Substitutions in a minibinder against a Sphingomonas peptidase C39-like protein

The target was a peptidase C39-like domain-containing protein from Sphingomonas sp. NBWT7, with this sequence: MVNALRLVIHPFRPLRRTELTALFNRGLTSLSQSRRLQRSLIDGITQRVWQRLCDDMVFEAAVITGLEIFASPVFETANKPTDRDAMRAIRHNLRNGWPVLIALMDSYNHTTVVSSYSRTRINLFDSSEHCWVWVRSISFDPARIGDPHFVPAASVVALLAY

The starting binder was a 64-residue miniprotein: MTKEEAIAEMESLIPQIADAEAKLQKLADMEDDEDLVVTNEHGYELVRLKHRYIQAAKKLIALN

The two are predicted to dock like this:
Amino acid sequence: MVNALRLVIHPFRPLRRTELTALFNRGLTSLSQSRRLQRSLIDGITQRVWQRLCDDMVFEAAVITGLEIFASPVFETANKPTDRDAMRAIRHNLRNGWPVLIALMDSYNHTTVVSSYSRTRINLFDSSEHCWVWVRSISFDPARIGDPHFVPAASVVALLAY
Amino acid sequence: MTKEEAIAEMESLIPQIADAEAKLQKLADMEDDEDLVVTNEHGYELVRLKHRYIQAAKKLIALN
């Protein structure tokens, strides 16, 4: 989440180290208030906890910077996009300077930031050791468990600033 | 900033925004290029131009 805010704010100015620390601490406070901190570290973050965390941190970043910052779901709740349409939408947001948050189902429900793409890869900007994933290994269809990384369409959130 | 200056800023930005959008559409058309990597930075010009447009529009509204 902090890395996504760094990317969306960067066109206006870089965040200072103290501001990055404040955003990180706000995230910990948000998780603690939801009584999810320990569970989130073990089991990953649920969709509802993730949305609250995004809203809390976006609000704090807007206060710090004076920018209007929004977290916008890329897909409506009822949408079931094809893998091709979902990847197109992610790439569209990235081209517009809007970083995209996703949940990856690899070892645990890990949320991360998509920062760039190529024809075959998406590149990740997070604190984990995962730097990129193959596009062909990503699926937005829950029926395709096992081989590709599963990304719930509801977890796909763009950050906008203006 | 005066009303006239805000209007002129917005009018000046329209073709610049259109040009920036066309550049990004060209990148979208090149998605099959194996060597092309697209980052958030490619969109930064458009983000900054839209910000200037919105700031000018907000100023114009405040002057009415």

The site combined the target's helical residues L7, H10, P11 and F12, a stretch from R91 to P99, a strand and loop from S115 to R119, and a patch around E68 and Y162. The binder met it with two helices and their connecting loop. On the first helix, L24 and A28 lay against target R95, and E31 formed a salt bridge with target R91. In the loop, E34 paired with target R119 and T39 rested on target S116, while the backbones of binder V38 and N40 hydrogen-bonded to those of target Y117 and S115. The second helix ran past target P11 and F12 to Y162 and E68.

None of these binders was made or assayed, and every structure and binding effect described here was computed. Each trial was compared with the parent sequence, meaning the best design up to that point.

Trial 1, V37→R, was predicted to be deleterious. Binder V37 had only grazed target S116, Y117, S118 and N123, yet the arginine variant could not be placed reliably on the target. Valine favors an extended backbone, so it may have helped shape the loop next to the hydrogen bonds with the target strand. The substitution was dropped.

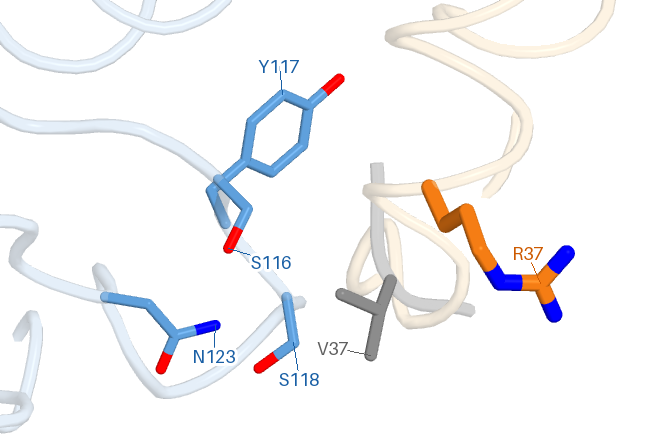
V37→R laid onto the parent's pose near target S116, Y117, S118 and N123, with the old side chain in gray, the new one in orange and target residues in blue. These views use one predicted model apiece and draw its polar contacts as dashes; the text goes by what most predictions agree on, which may be fewer bonds.

In trial 2, V38→A weakened predicted binding. The binder's valine had lain against target R95 and Y117 while making its backbone hydrogen bond to Y117. Alanine can make the same bond in principle, but the variant had no dependable binding mode. The branched side chain probably mattered both for covering the tyrosine and for keeping the backbone extended.

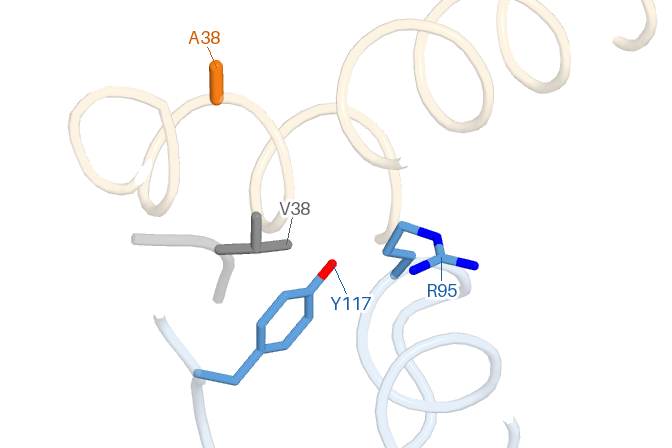
V38→A superimposed on the parent's pose, with target R95 and Y117.

Trial 3 combined L24→V + V37→I + G43→K + R48→F, and predicted affinity fell. In the parent, L24 touched target R95, V37 skimmed the strand, G43 made a backbone hydrogen bond to R95, and R48 lay against target P11 and bonded to its backbone. The variant's position was too uncertain to read new contacts. Phenylalanine lacks arginine's hydrogen-bond donors, and lysine may have crowded the glycine site, but neither could be singled out.

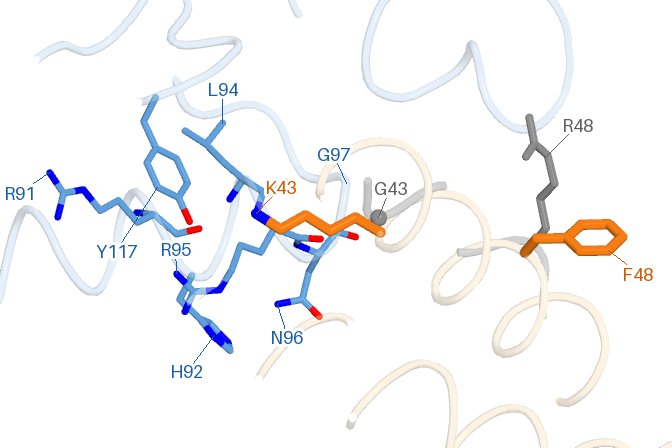
G43→K and R48→F laid onto the parent's pose, with target R91, H92, L94, R95, N96, G97 and Y117.

With D33→L in trial 4, computed binding went down. The binder's aspartate had made only marginal contact with target R119, and the leucine variant gave no convincing complex. So light a contact did not explain the loss. Possibly the acidic loop was suited to this arginine-rich part of the target, or the aspartate supported the loop's shape.

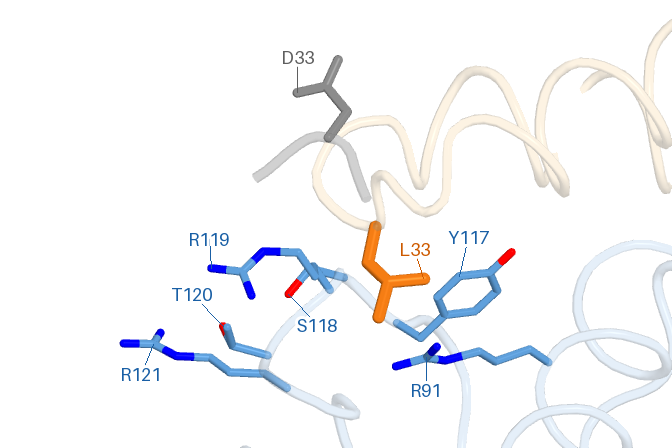
D33→L overlaid on the parent's pose, with target R91, Y117, S118, R119, T120 and R121.

Trial 5, D32→N, was predicted to be neutral. Aspartate and asparagine both just brushed target R119. The amide kept the size and polarity of the acid, which suggested that this particular negative charge was dispensable. The parent sequence was retained.

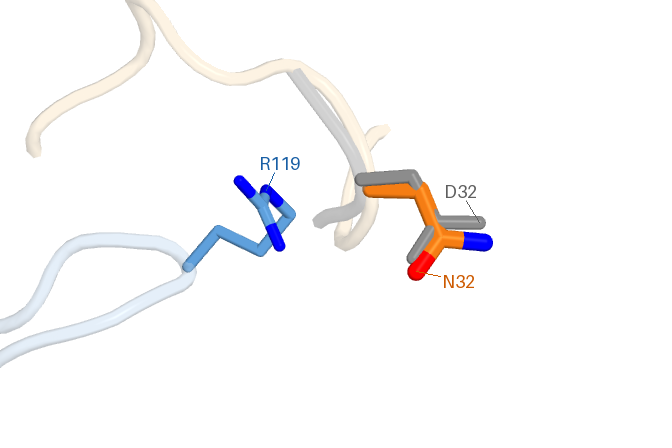
D32→N beside target R119.

Predicted binding was weaker after L27→Q in trial 6. Binder L27 had sat at the edge of target R95, and with glutamine the binder found no well-defined placement. The direct contact was too slight to account for this. Leucine may instead have supported the binder's own hydrophobic packing, which a polar amide would do less well.

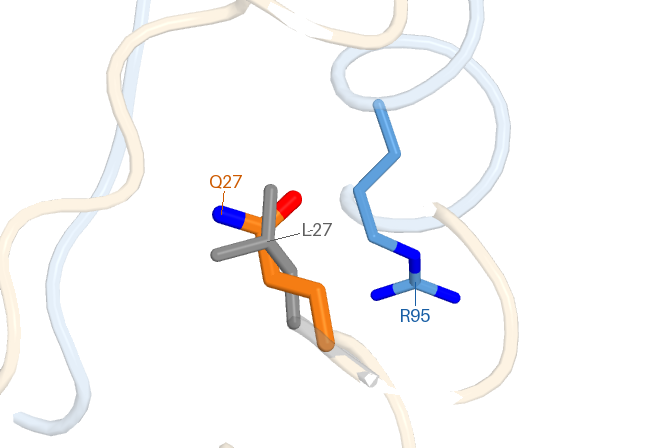
L27→Q beside target R95.

Trial 7 introduced G43→E, and predicted affinity dropped. The glycine had brought the binder's second helix close enough for a backbone hydrogen bond with target R95, and the glutamate variant could not be docked with any certainty. Both designs with a side chain here, lysine in trial 3 and now glutamate, had fared worse despite their opposite charges. Lack of room was the simplest inference, although only glutamate was tested alone.

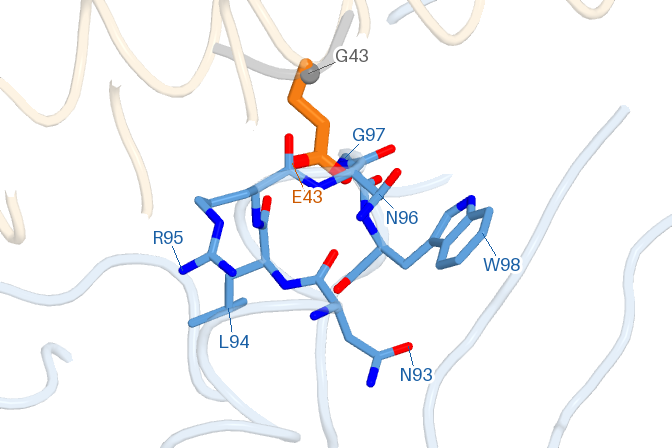
G43→E laid onto the parent's pose, with target N93, L94, R95, N96, G97 and W98.

In trial 8, A28→K was predicted to be beneficial. The lysine lay against target R95, as the alanine had, while binder V38 lost its contact with that arginine. Lysine's long aliphatic stem might cover more of the arginine's side chain, but it also brings a like charge, and the contacts offered no clear reason for the gain. K28 was carried forward in the new parent sequence.

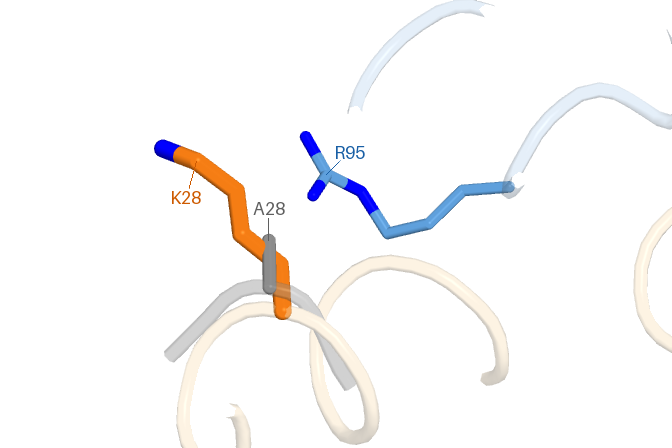
A28→K beside target R95.

Trial 9, N40→V, made predicted binding much stronger. The binder's asparagine had touched target G97 and made a backbone hydrogen bond to S115. Valine kept both and added contacts with target L7, W98 and P99, and binder V47 now reached G97 as well. Leucine, tryptophan and proline make a largely nonpolar recess, where an amide would give up its water for little in return. A compact hydrophobic side chain probably filled it better without disturbing the backbone bond. V40 joined K28 in the parent sequence.

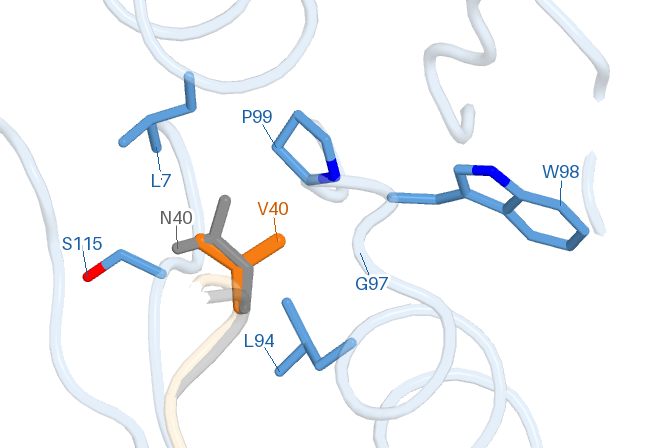
N40→V among target L7, L94, G97, W98, P99 and S115.

L63→A, in trial 10, left computed binding essentially unchanged. This position lay near the binder's C terminus, and neither residue made a lasting contact with the target. The substitution was not kept.

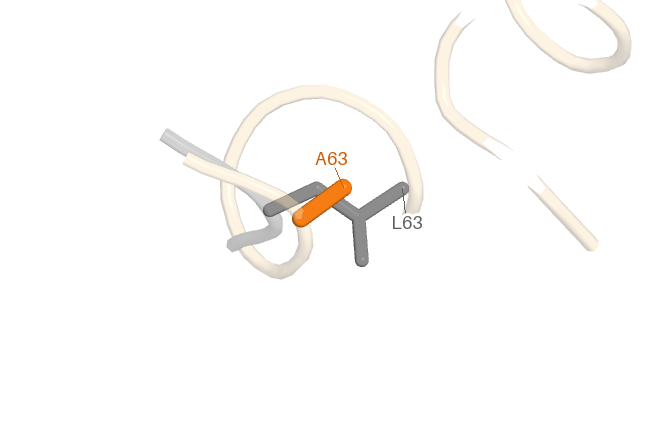
L63→A, with no target residue near enough to draw.

Trial 11, L46→K, was predicted to be neutral. The leucine had only skimmed target N96, whereas the lysine hydrogen-bonded to it, and binder V47 lost its contact with target G97. That loss may have offset the new bond, or the bond may have been worth little, as is common when water competes for both partners. The parent sequence stayed as it was.

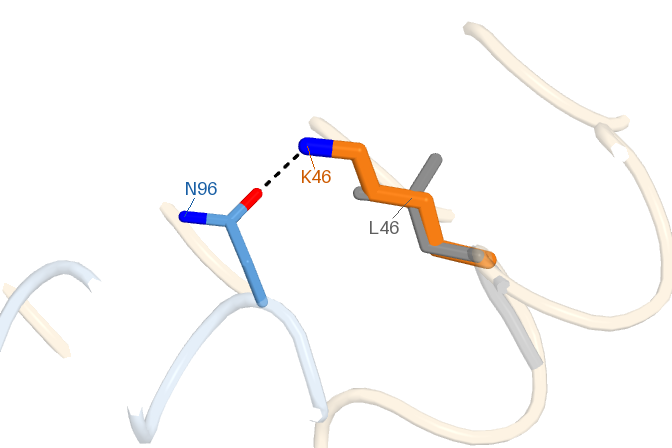
L46→K beside target N96.

Predicted affinity held about level with K23→R in trial 12. Neither basic residue engaged the target consistently. Binder V40 picked up a contact with target L94 in this model, but that brought no evident benefit, and K23 remained.

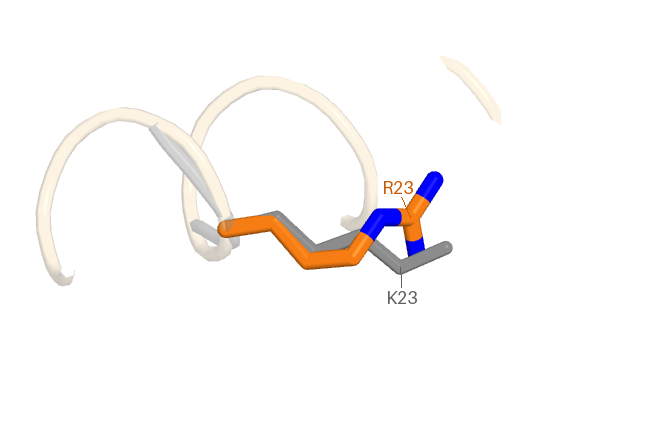
K23→R, with no target residue within drawing range.

In trial 13, K59→A also made little difference to predicted binding. Its neighbor K58 formed a salt bridge with target E68, but position 59 had no persistent partner as either lysine or alanine. The parent was again unchanged.

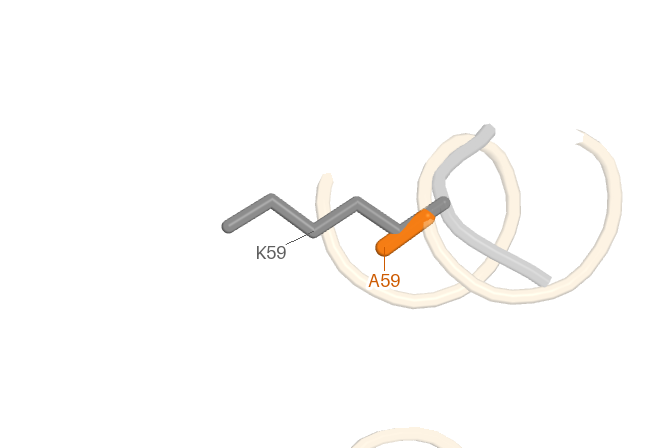
K59→A, shown without target residues because none lies close enough.

Trial 14 brought together E31→D + T39→N + V47→N + H51→Y, and computed binding went down. In this parent, E31 formed salt bridges with target R91 and R95 and both touched and hydrogen-bonded to Y117. The shorter aspartate kept all of that except the bridge to R91. N39 rested on target S116 as the threonine had. V47 had covered target P11, F12 and G97, while asparagine retained only P11 of these and bonded to the backbone of N96. Y51 kept the histidine's contacts with target F12 and Y162 and added L67, but lost the hydrogen bond to the Y162 backbone.

Elsewhere, binder V40 exchanged target W98 for L94, V38 regained R95, and the charge of K28 came close to that of R95. Withdrawing a nonpolar side chain from F12 was a plausible cost, as were the lost polar bonds, but the four substitutions could not be separated. None was kept.

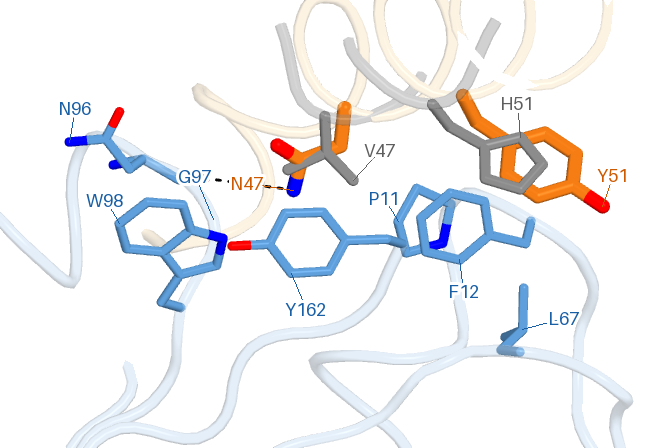
V47→N and H51→Y, with target P11, F12, L67, N96, G97, W98 and Y162.

Trial 15, D32→E + L36→F + V38→E + Y44→K, was predicted to be strongly deleterious. D32 and L36 had been at the fringe of the interface, near target R119 and Y117 to R119 respectively. V38 had lain against and bonded to target Y117, and Y44 had covered target H10 and P11 while hydrogen-bonding to the backbone of L7. No credible complex emerged for the variant. Putting charges in place of those two well-seated side chains seemed the likeliest cause, though the trial isolated neither.

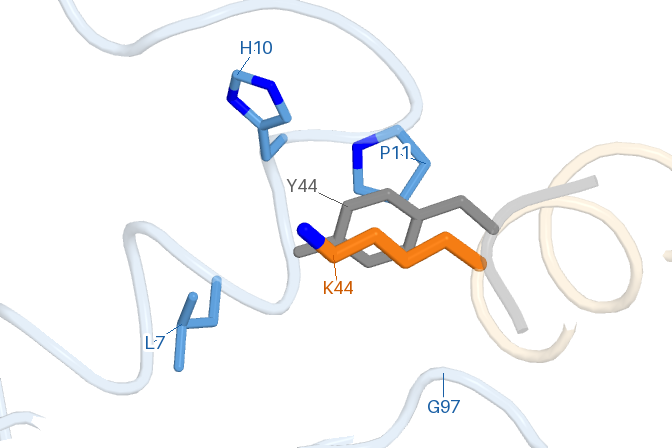
Y44→K superimposed on the parent's pose, with target L7, H10, P11 and G97.

With A20→V + V38→I + L46→K + N64→Q in trial 16, predicted affinity rose. Binder positions 20 and 64 stayed clear of the target before and after. I38 preserved the valine's side-chain contact and backbone bond with target Y117, and K46 again hydrogen-bonded to N96 where leucine had hardly reached it. Binder V40 added target L94, and K28 sat near the like charge of R95. A slightly larger branched residue at 38 would fit the poorer results with alanine and glutamate there, and L46→K had been neutral alone. Still, the gain could be assigned only to the set, and all four entered the parent sequence.

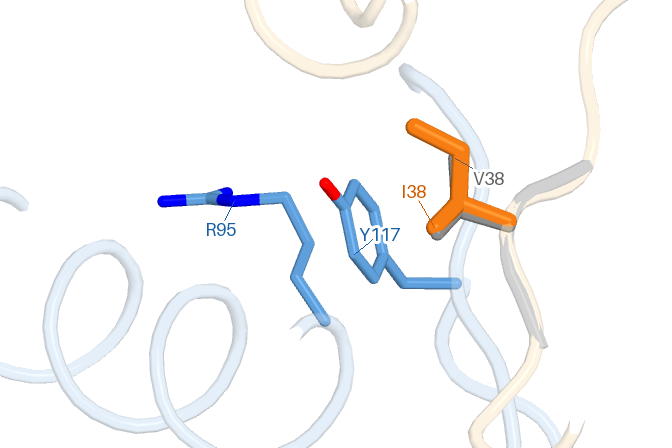
V38→I beside target R95 and Y117.

In trial 17, T39→A sharply weakened predicted binding. The threonine had rested on target S116, between the two binder residues that made backbone bonds to the target strand, and the alanine variant had no reliable placement. Asparagine had preserved the S116 contact in trial 14, albeit in a poorer design. Alanine may have been too small, or may have lacked a polar group needed to organize the start of the second helix. T39 was retained.

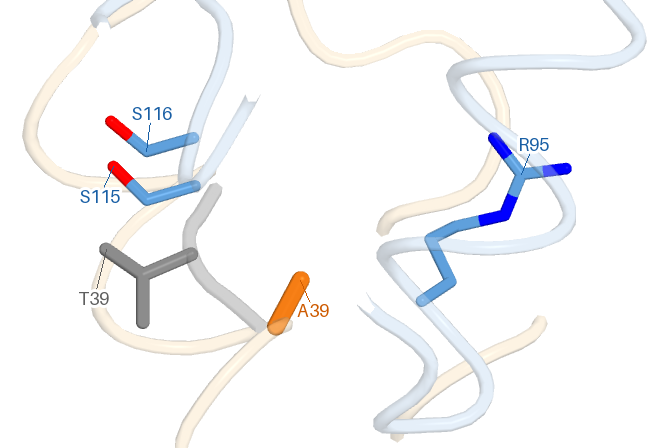
T39→A laid onto the parent's pose, with target R95, S115 and S116.

The best design was the one from trial 16, carrying A20→V + A28→K + V38→I + N40→V + L46→K + N64→Q. Its predicted binding was much stronger than that of the start, and its interface was modelled with confidence.

Its sequence was: MTKEEAIAEMESLIPQIADVEAKLQKLKDMEDDEDLVITVEHGYEKVRLKHRYIQAAKKLIALQ

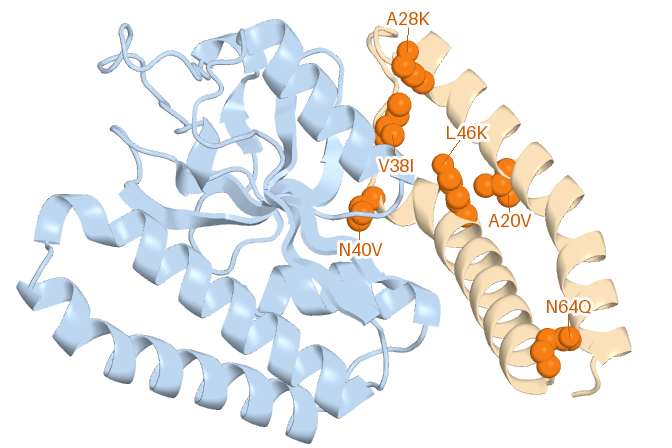
The final complex, with the target in pale blue, the binder in pale orange and the side chains that differ from the start as orange spheres.

For this target, the predictions favored a binder whose residues 38 to 40 met the S115 to Y117 strand through backbone hydrogen bonds. The clearest side-chain preference was a compact hydrophobic residue at 40, with valine set among target L7, L94, G97, W98 and P99. Valine or isoleucine suited 38, against target Y117, threonine suited 39, and glycine at 43 appeared to allow a close approach to the target backbone. On the first helix, lysine was preferred to alanine at 28, and the best design kept E31 against target R95 and Y117.

Along the second helix, that design used Y44, V47 and R48 to cover target H10, P11 and F12, H51 and I54 to meet Y162, and K58 to pair with E68. These were supported by their modelled contacts and, at most, by combined substitutions, so their individual worth remained uncertain. The changes tried singly at 23, 32, 46, 59 and 63 were tolerated. The predictions argued against alanine at 38 or 39, a long charged residue at 37 or 43, glutamine at 27 and leucine at 33, even though several of those positions scarcely met the target.